Client: An arginine sits on a helical surface where charged side chains mingle with leucines and isoleucines. That is our site, on a coiled coil domain-containing protein from Marinilabiliaceae.

The target sequence is: MKNKDAYIEKFEAQIKELQADIDKLDAKAKQSEADMKIKYQDELEQLRGKRDQLKGRLTEIKNASDDAWEELKSGAEKAFDDLKNSWKTAMDKFNKE

The starting nanobody is: QVQLVESGGGLVQAGDSLRLSCAASGLAFDFYDMGWFRQAPGREREFVASISSSGRTTYGTDSVKGRFAISRDNAKNTMYLQMNSLKPEDTAVYYCAADPVFTDPTRAYYWGQGTQVTVSS

Folding the sequences together gives this model.
């Protein structure tokens, strides 16, 4: 039996796993020279925006009634896909160096 | 790698103020929701306050609200808890906590070691 809490916990775990990689990117940004630091910071800001969209979708689900919350799933799943795609793009840009 | 280090605890008298600090390292601080929890002997750990990565604050109980103020300084990777009008029932070990998603205030991914606050009457 799945419920709203288990669904939210799945995405929380996925966000936490991705966050470890974001922490590594942030550390590289802090060690970088000025022009590369700006590029890292721009990508981190975009990742933060996508992550905030997902957190907003999870909050909507948490606050939704038991009757209504399943209609909100696709928005959270799209927000998560957007975050993962943005991460892959960021890593492609920075793995060359 | 990740470290959360609390400071600012101590022994004070009822009515006094204290400011707790939590210095964070090894994480992208701007991405984390941060929080304070406390635990008195023989009691379950209690949520005190949280501050989201965007600065939105939440407080655990009415007795804390209005007396305590949580804040963060992202440039210093530090979170604070200003505690005013302290009461003996505020006596506890205070823990700093960090989680990228604080949708459940009863749990967090990273925890500090704690700092003791003792309020005598």
């Amino acid at each position: 039996m799945k419920n709203k809490d288990a669904y939210i916990e799945k995405f929380e775990a996925q966000i936490k796993e991705l966050q470890a990689d974001i922490d590594k990117l942030d550390a590289k940004a802090k060690q970088s020279e000025a022009d590369m630091k700006i590029k890292y910071q721009d990508e981190l800001e975009q990742l933060r925006g996508k992550r905030d969209q997902l957190k907003g979708r999870l909050t909507e689900i948490k606050n939704a009634s038991d009757d209504a919350w399943e209609e909100l799933k696709s928005g959270a799943e799209k927000a998560f896909d957007d975050l993962k795609n943005s991460w892959k793009t960021a890593m492609d840009k920075f793995n060359k160096e | 790698q990740v470290q959360l280090v609390e400071s600012g605890g101590g022994l004070v008298q009822a009515g006094d103020s204290l400011r707790l600090s939590c210095a964070a390292s090894g994480l992208a601080f701007d991405f984390y929701d941060m929080g304070w929890f406390r635990q008195a002997p023989g009691r379950e750990r209690e949520f005190v306050a949280s501050i989201s990565s965007s600065g939105r604050t939440t407080y655990g109980t009415d007795s804390v609200k209005g007396r305590f103020a949580i804040s963060r300084d992202n440039a210093k990777n530090t979170m604070y808890l200003q505690m005013n009008s302290l009461k003996p029932e505020d006596t506890a070990v205070y823990y700093c906590a960090a989680d990228p998603v604080f949708t459940d205030p009863t749990r967090a991914y990273y925890w500090g070691q704690g700092t003791q606050v003792t309020v005598s009457s």

Consultant: Every structure and binding effect we discuss is computed, and none is measured. Numbering runs sequentially along each chain rather than following an antibody convention.

Client: All edits are to the nanobody, beginning with A28K+R107Y. In CDR1, Ala28 rests against target Asp26 and hydrogen-bonds through its backbone to Asp23. In CDR3, Arg107 lies near the similarly charged target Lys16. What happens?

Consultant: The pair is expected to hurt badly, and no reliable binding arrangement emerges. Lysine may be too large for alanine's place, but the two effects cannot be separated.

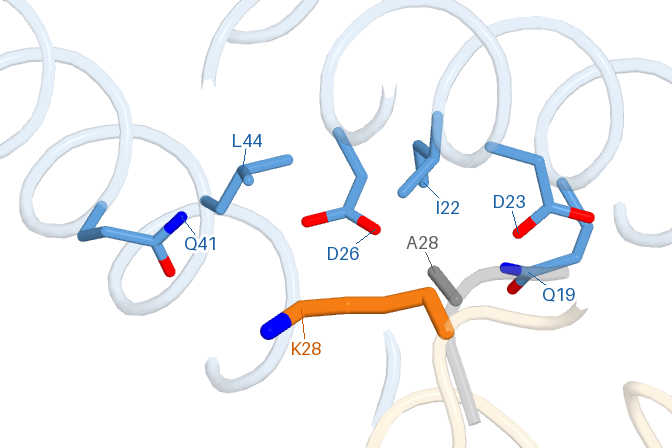
A28K is shown with the old side chain gray, the new one orange, and target residues, including Asp23 and Asp26, blue. The close-ups each come from a single predicted structure, whose polar contacts are dashed; the text follows the consensus of the predictions, so the two can differ.

Client: What about D104E? Asp104, in CDR3, has no lasting contact with the target.

Consultant: It is expected to make little difference, so the starting design remains the running best. Glutamate finds no steady partner either, and it keeps the same charge.

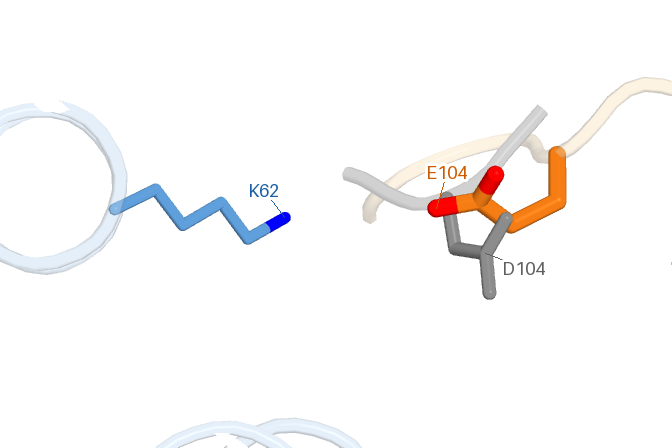
D104E is shown with target Lys62.

Client: Y109D replaces a CDR3 tyrosine that only grazes target Lys16. How does it fare?

Consultant: This is expected to help, and the design becomes the running best. Asp109 lies against Lys16 and forms a salt bridge with it. The likely benefit is turning a marginal contact into a pairing of opposite charges.

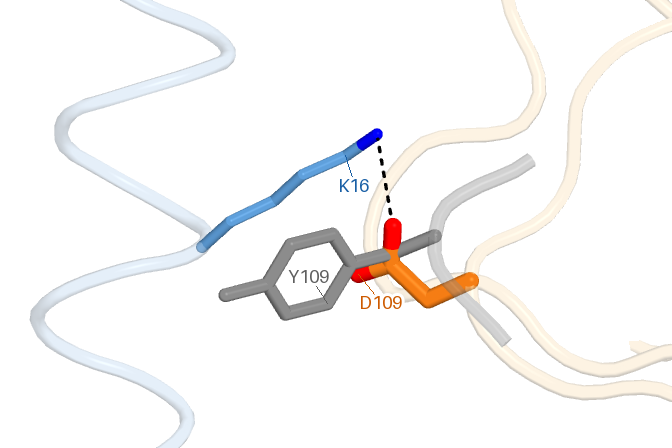
Y109D is shown with target Lys16.

Client: And V101F? Val101, in CDR3, nestles against target Glu12, Ile15 and Lys55.

Consultant: Phenylalanine is expected to hurt. It keeps Glu12 and Lys55 and reaches target Leu58, but gives up Ile15. The compact valine probably fits this patch better than a broad ring.

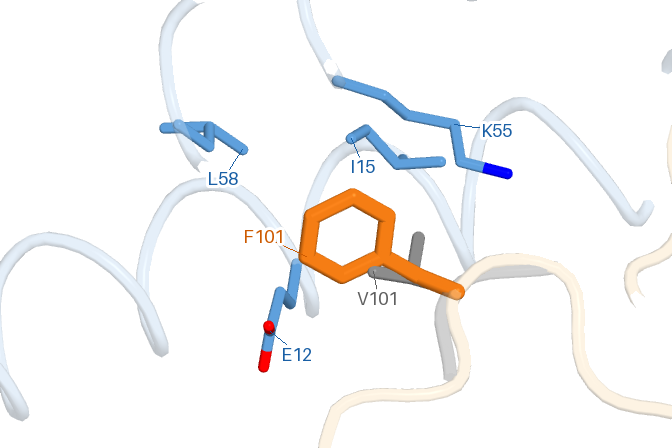
V101F is shown with target Glu12, Ile15, Lys55 and Leu58.

Client: D99T+P105D changes two CDR3 residues. Asp99 has a salt bridge to target Lys16, while Pro105 has no steady partner. What follows?

Consultant: Together they are expected to help, and both join Y109D in the running best. Thr99 only brushes Lys16, and Asp105 makes no lasting contact. Elsewhere in the binder, Pro100 gains a backbone hydrogen bond to target Arg51, Val101 gains contact with Lys16, and Thr103 loses its hydrogen bond to target Glu12. The loop may settle better, with Asp109 already pairing the lysine, but neither edit can be credited alone.

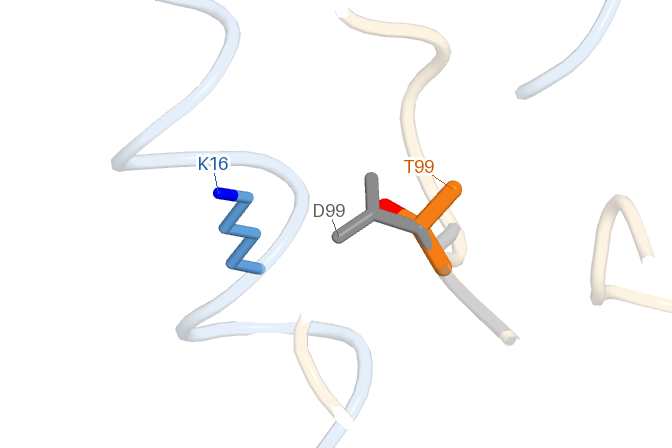
D99T is shown with target Lys16.

Client: What does D33Y do? Asp33, in CDR1, forms a salt bridge with target Lys55.

Consultant: It is expected to hurt severely. The nanobody sits differently, with Tyr33 just skimming target Glu17. That suggests the lost charge pair helps orient the binder.

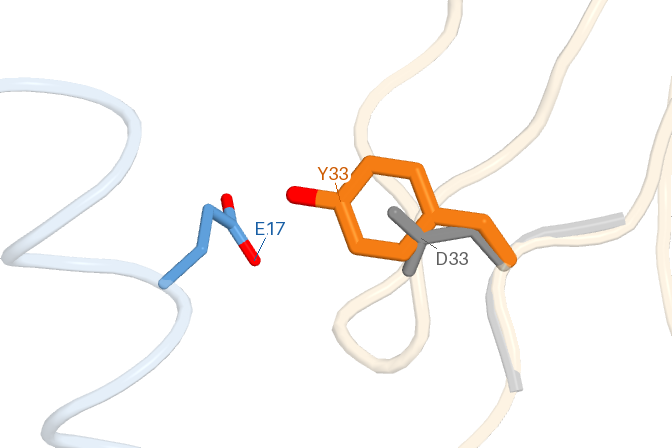
D33Y is shown with target Glu17, the old binder overlaid on the new pose.

Client: How about V101W? In the running best, Val101 touches target Glu12, Ile15 and Lys16.

Consultant: Tryptophan is expected to hurt. It spreads across target Ile8, Glu12, Ile15, Lys55 and Leu58 but leaves Lys16. Binder Ser53 gains a hydrogen bond to Lys55, while binder Pro100 loses its backbone bond to target Arg51. As with phenylalanine, extra reach brings no advantage, perhaps because bulk disturbs the seating of the loop.

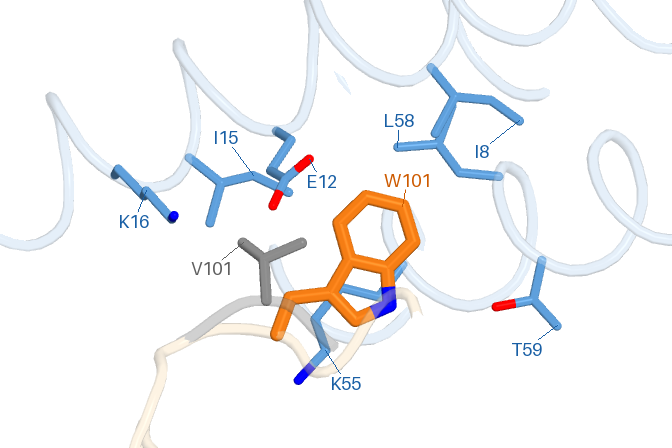
V101W is shown with target Ile8, Glu12, Ile15, Lys16, Lys55, Leu58 and Thr59.

Client: And P100L? Pro100 lies against target Lys16 and Gln19, with backbone hydrogen bonds to Arg51 and Lys55.

Consultant: This edit is expected to hurt. Leucine keeps the packing but loses both bonds. Binder Phe102 picks up target Ile8 and Thr59, while binder Val101 and Asp109 stop packing against Lys16. Proline's ring restricts the backbone, which probably holds it in position for hydrogen bonding.

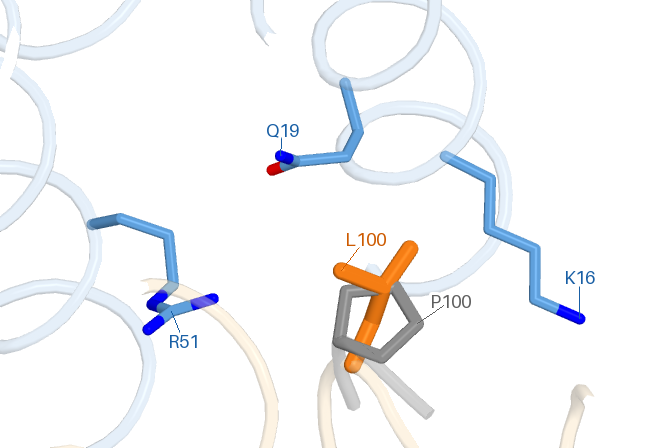
P100L is shown with target Lys16, Gln19 and Arg51.

Client: Tyr32, in CDR1, leans on target Gln19 and Asp23 and hydrogen-bonds to the latter. What comes of Y32L?

Consultant: It is expected to hurt greatly, leaving no dependable placement for the nanobody. Leucine has neither the flat ring nor the hydroxyl, and either loss could matter.

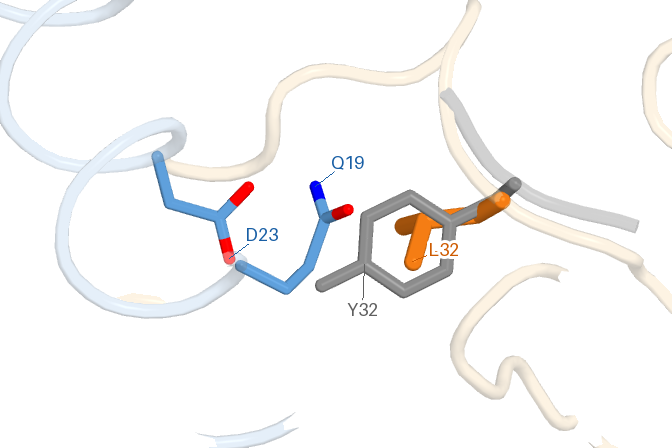
Y32L is shown with target Gln19 and Asp23.

Client: Its neighbour Phe31 sits among target Gln19, Ile22, Leu44, Leu47, Arg48 and Arg51, with a backbone hydrogen bond to Arg51. What about F31Q?

Consultant: Glutamine is expected to hurt badly, and the complex cannot be modelled with confidence. A polar amide is probably a poor match for a pocket lined with leucines, isoleucine and the carbon stems of arginines.

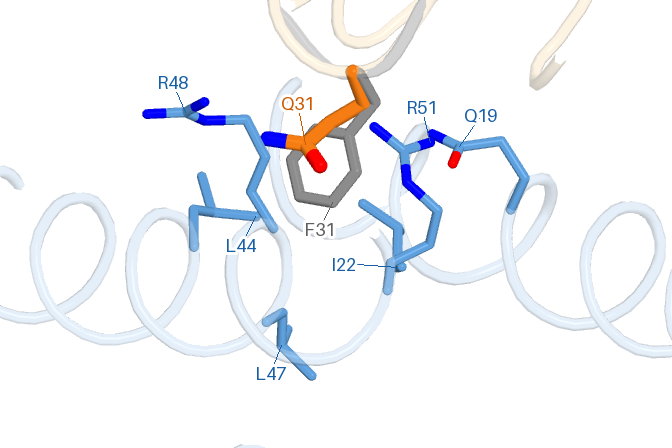
F31Q is overlaid on the earlier pose, with target residues including Ile22, Leu44 and Leu47.

Client: And F31L, replacing that ring in the same pocket?

Consultant: That too is expected to hurt a great deal. Leucine keeps target Gln19, Arg48 and the backbone bond to Arg51, but no longer packs against Ile22, Leu44, Leu47 or Arg51. A new salt bridge from binder Asp30 to Arg48 does not compensate. Being hydrophobic seems insufficient without the reach to fill the pocket.

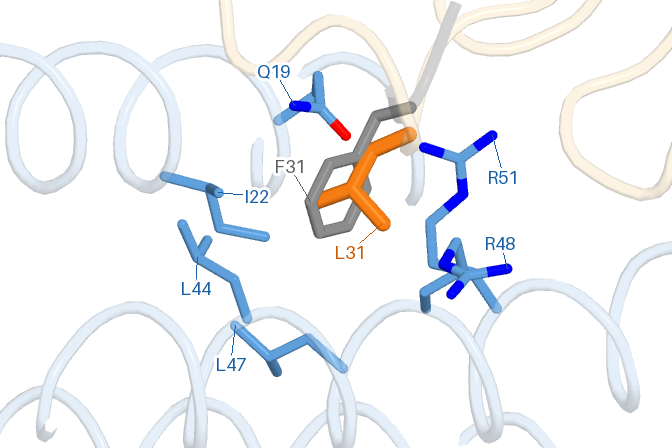
F31L is shown with target Gln19, Ile22, Leu44, Leu47, Arg48 and Arg51.

Client: What if that phenylalanine becomes methionine, in F31M?

Consultant: It is expected to hurt, though less than the other two. Methionine retains target Gln19, Ile22, Arg48 and Arg51, including the backbone bond, but misses Leu44 and Leu47. Its longer, flexible chain apparently replaces part of the ring's packing.

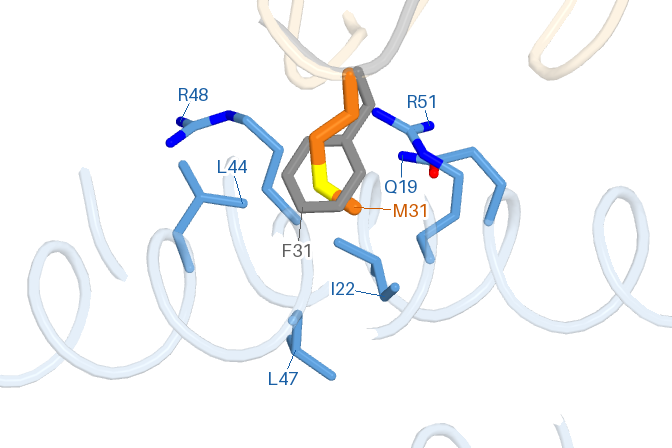
F31M is shown with target Gln19, Ile22, Leu44, Leu47, Arg48 and Arg51.

Client: Y32P returns to the tyrosine that meets target Gln19 and Asp23. What is the prediction?

Consultant: Proline is expected to hurt severely, with no trustworthy bound arrangement. It removes the ring and hydroxyl, as leucine does, and may also distort CDR1.

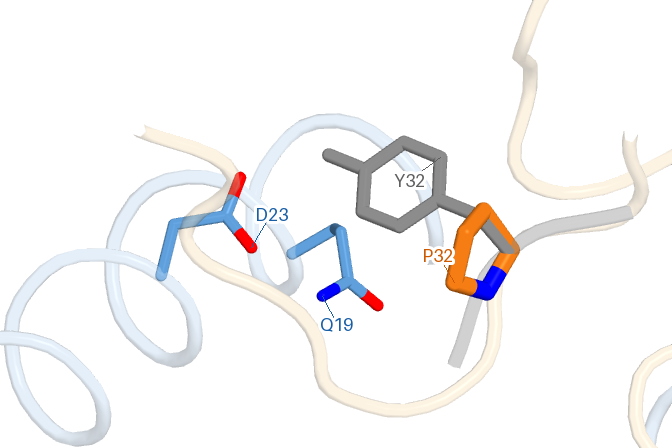
Y32P is overlaid on the earlier pose, with target Gln19 and Asp23.

Client: Leu27, in CDR1, has only glancing contact with target Asp23, Asp26 and Lys30. How does L27R do?

Consultant: It is expected to hurt greatly, and the nanobody's position becomes uncertain. Leucine's faint contacts do not explain so large an effect.

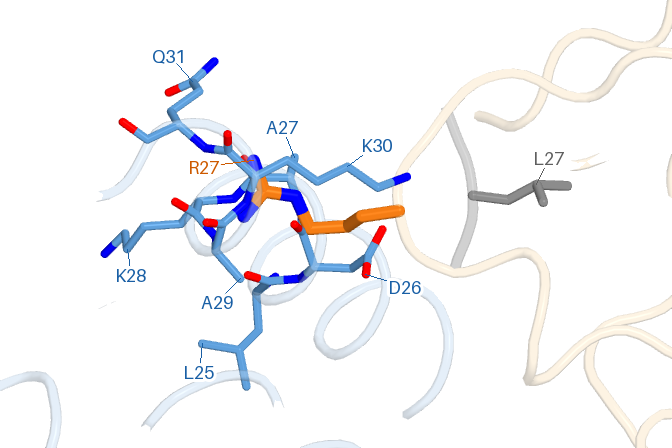
L27R is overlaid on the earlier pose, with target Leu25 through Gln31.

Client: And L27Y, at that same lightly touching leucine?

Consultant: Tyrosine is also expected to hurt badly. It grazes the same target residues, but the binder shifts. Considering both replacements, Leu27 may support the shape of CDR1, although the target contacts cannot establish that.

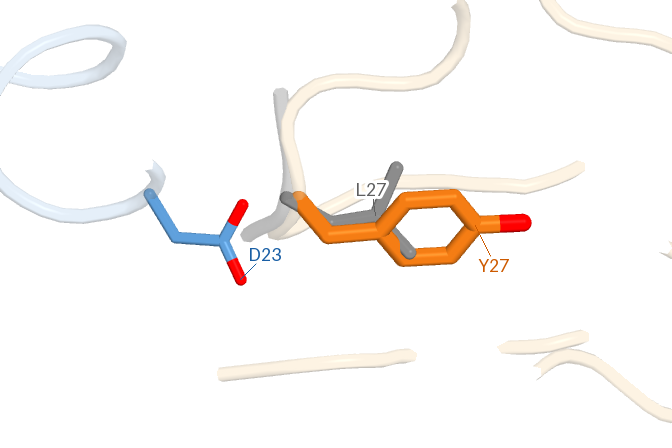
L27Y is shown with target Asp23.

Client: D109L changes the aspartate that lies against target Lys16 and forms a salt bridge with it. What happens?

Consultant: The edit is expected to hurt. Leucine makes no lasting target contact. Aspartate outdoes both tyrosine and leucine here, which points to negative charge as the useful feature.

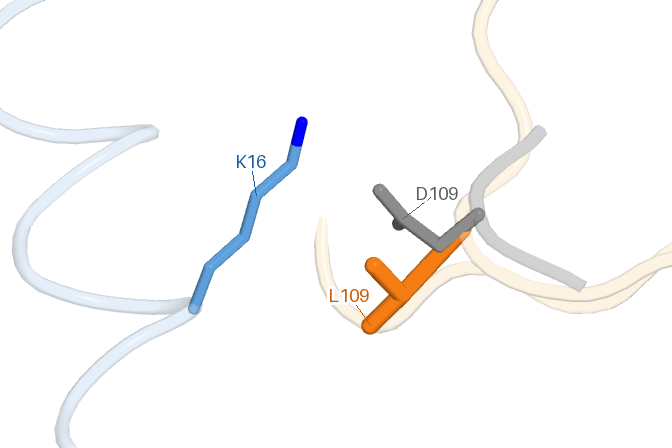
D109L is shown with target Lys16.

Client: What about D30S+D33N in CDR1? Asp30 brushes target Arg48 and Arg51, and Asp33 pairs with target Lys55.

Consultant: The combination is expected to hurt severely. The binder adopts another placement, where Ser30 makes a backbone hydrogen bond to target Lys24 and Asn33 has no steady partner. Removing two negative charges probably spoils the match to this positive stretch. That agrees with D33Y, though neither edit is isolated here.

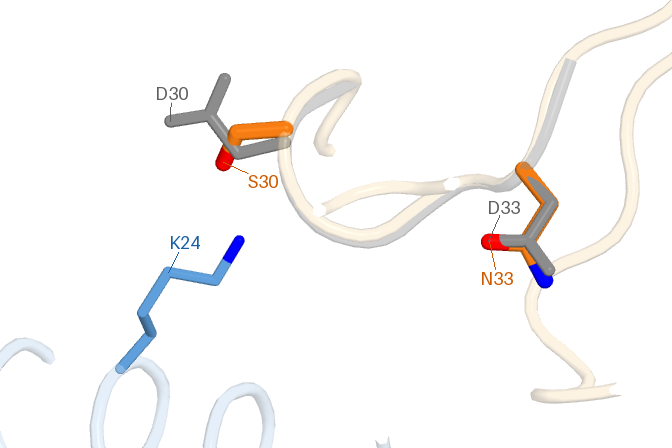
D30S+D33N is shown with target Lys24, the old binder overlaid on the new pose.

Client: Thr103, in CDR3, now has no persistent target contact. What does T103I do?

Consultant: It is expected to help and is carried into the running best. Ile103 has no persistent contact either, but neighbouring Phe102 gains packing against target Lys62. The benefit may be indirect, through how the loop presents that ring.

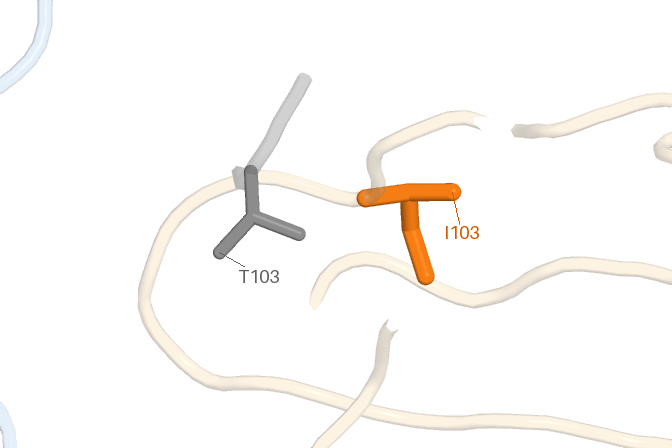
T103I is shown with the old binder overlaid on the new pose and no target residue close enough to draw.

Client: And Y32F+S53T? Tyr32 touches target Gln19 and hydrogen-bonds to Asp23, while Ser53, in CDR2, hydrogen-bonds to target Arg51.

Consultant: These edits are expected to hurt greatly. The nanobody binds differently in the model, with Phe32 grazing target Asn95 and Thr53 touching and hydrogen-bonding to target Asp21. Loss of the tyrosine hydroxyl would fit every replacement at position 32, but S53T may contribute too.

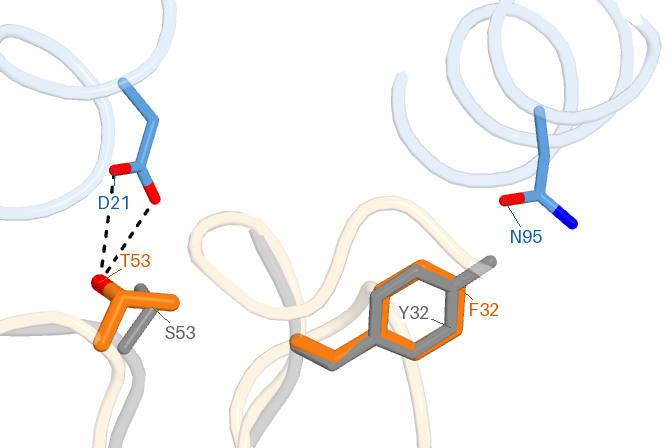
Y32F+S53T is shown with target Asp21 and Asn95, the old binder overlaid on the new pose.

Client: Which design comes out best overall?

Consultant: The one carrying D99T+T103I+P105D+Y109D, all in CDR3. It is predicted to be far better than the start, and its interface is modelled with confidence.

Its sequence is: QVQLVESGGGLVQAGDSLRLSCAASGLAFDFYDMGWFRQAPGREREFVASISSSGRTTYGTDSVKGRFAISRDNAKNTMYLQMNSLKPEDTAVYYCAATPVFIDDTRADYWGQGTQVTVSS

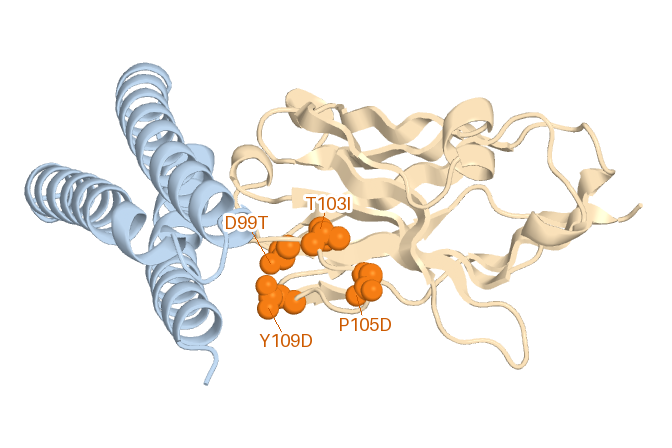
The final complex has the target pale blue and the binder pale orange, with the side chains of D99T+T103I+P105D+Y109D as orange spheres.

Client: So what does this target want from a binder?

Consultant: In CDR1, the predictions favor phenylalanine at 31 to fill the pocket around target Ile22, Leu44 and Leu47, tyrosine at 32 to hydrogen-bond with target Asp23, and aspartate at 33 to pair with target Lys55. They also favor keeping binder Leu27 despite its faint contacts. Binder Ala28 and Ser53 supply hydrogen bonds to target Asp23 and Arg51 respectively, though neither is edited alone.

In CDR3, they favor rigid proline at 100, compact valine at 101 against target Ile15, and aspartate at 109 for target Lys16. Binder Phe102 lies against target Lys55, Leu58 and Lys62, perhaps aided by isoleucine at 103, and binder Thr99 and Asp105 are supported only as a pair.

The predictions argue against large aromatic rings at 101, smaller or polar replacements at 31, giving up the tyrosine at 32, and removing the negative charges at 33 or 109.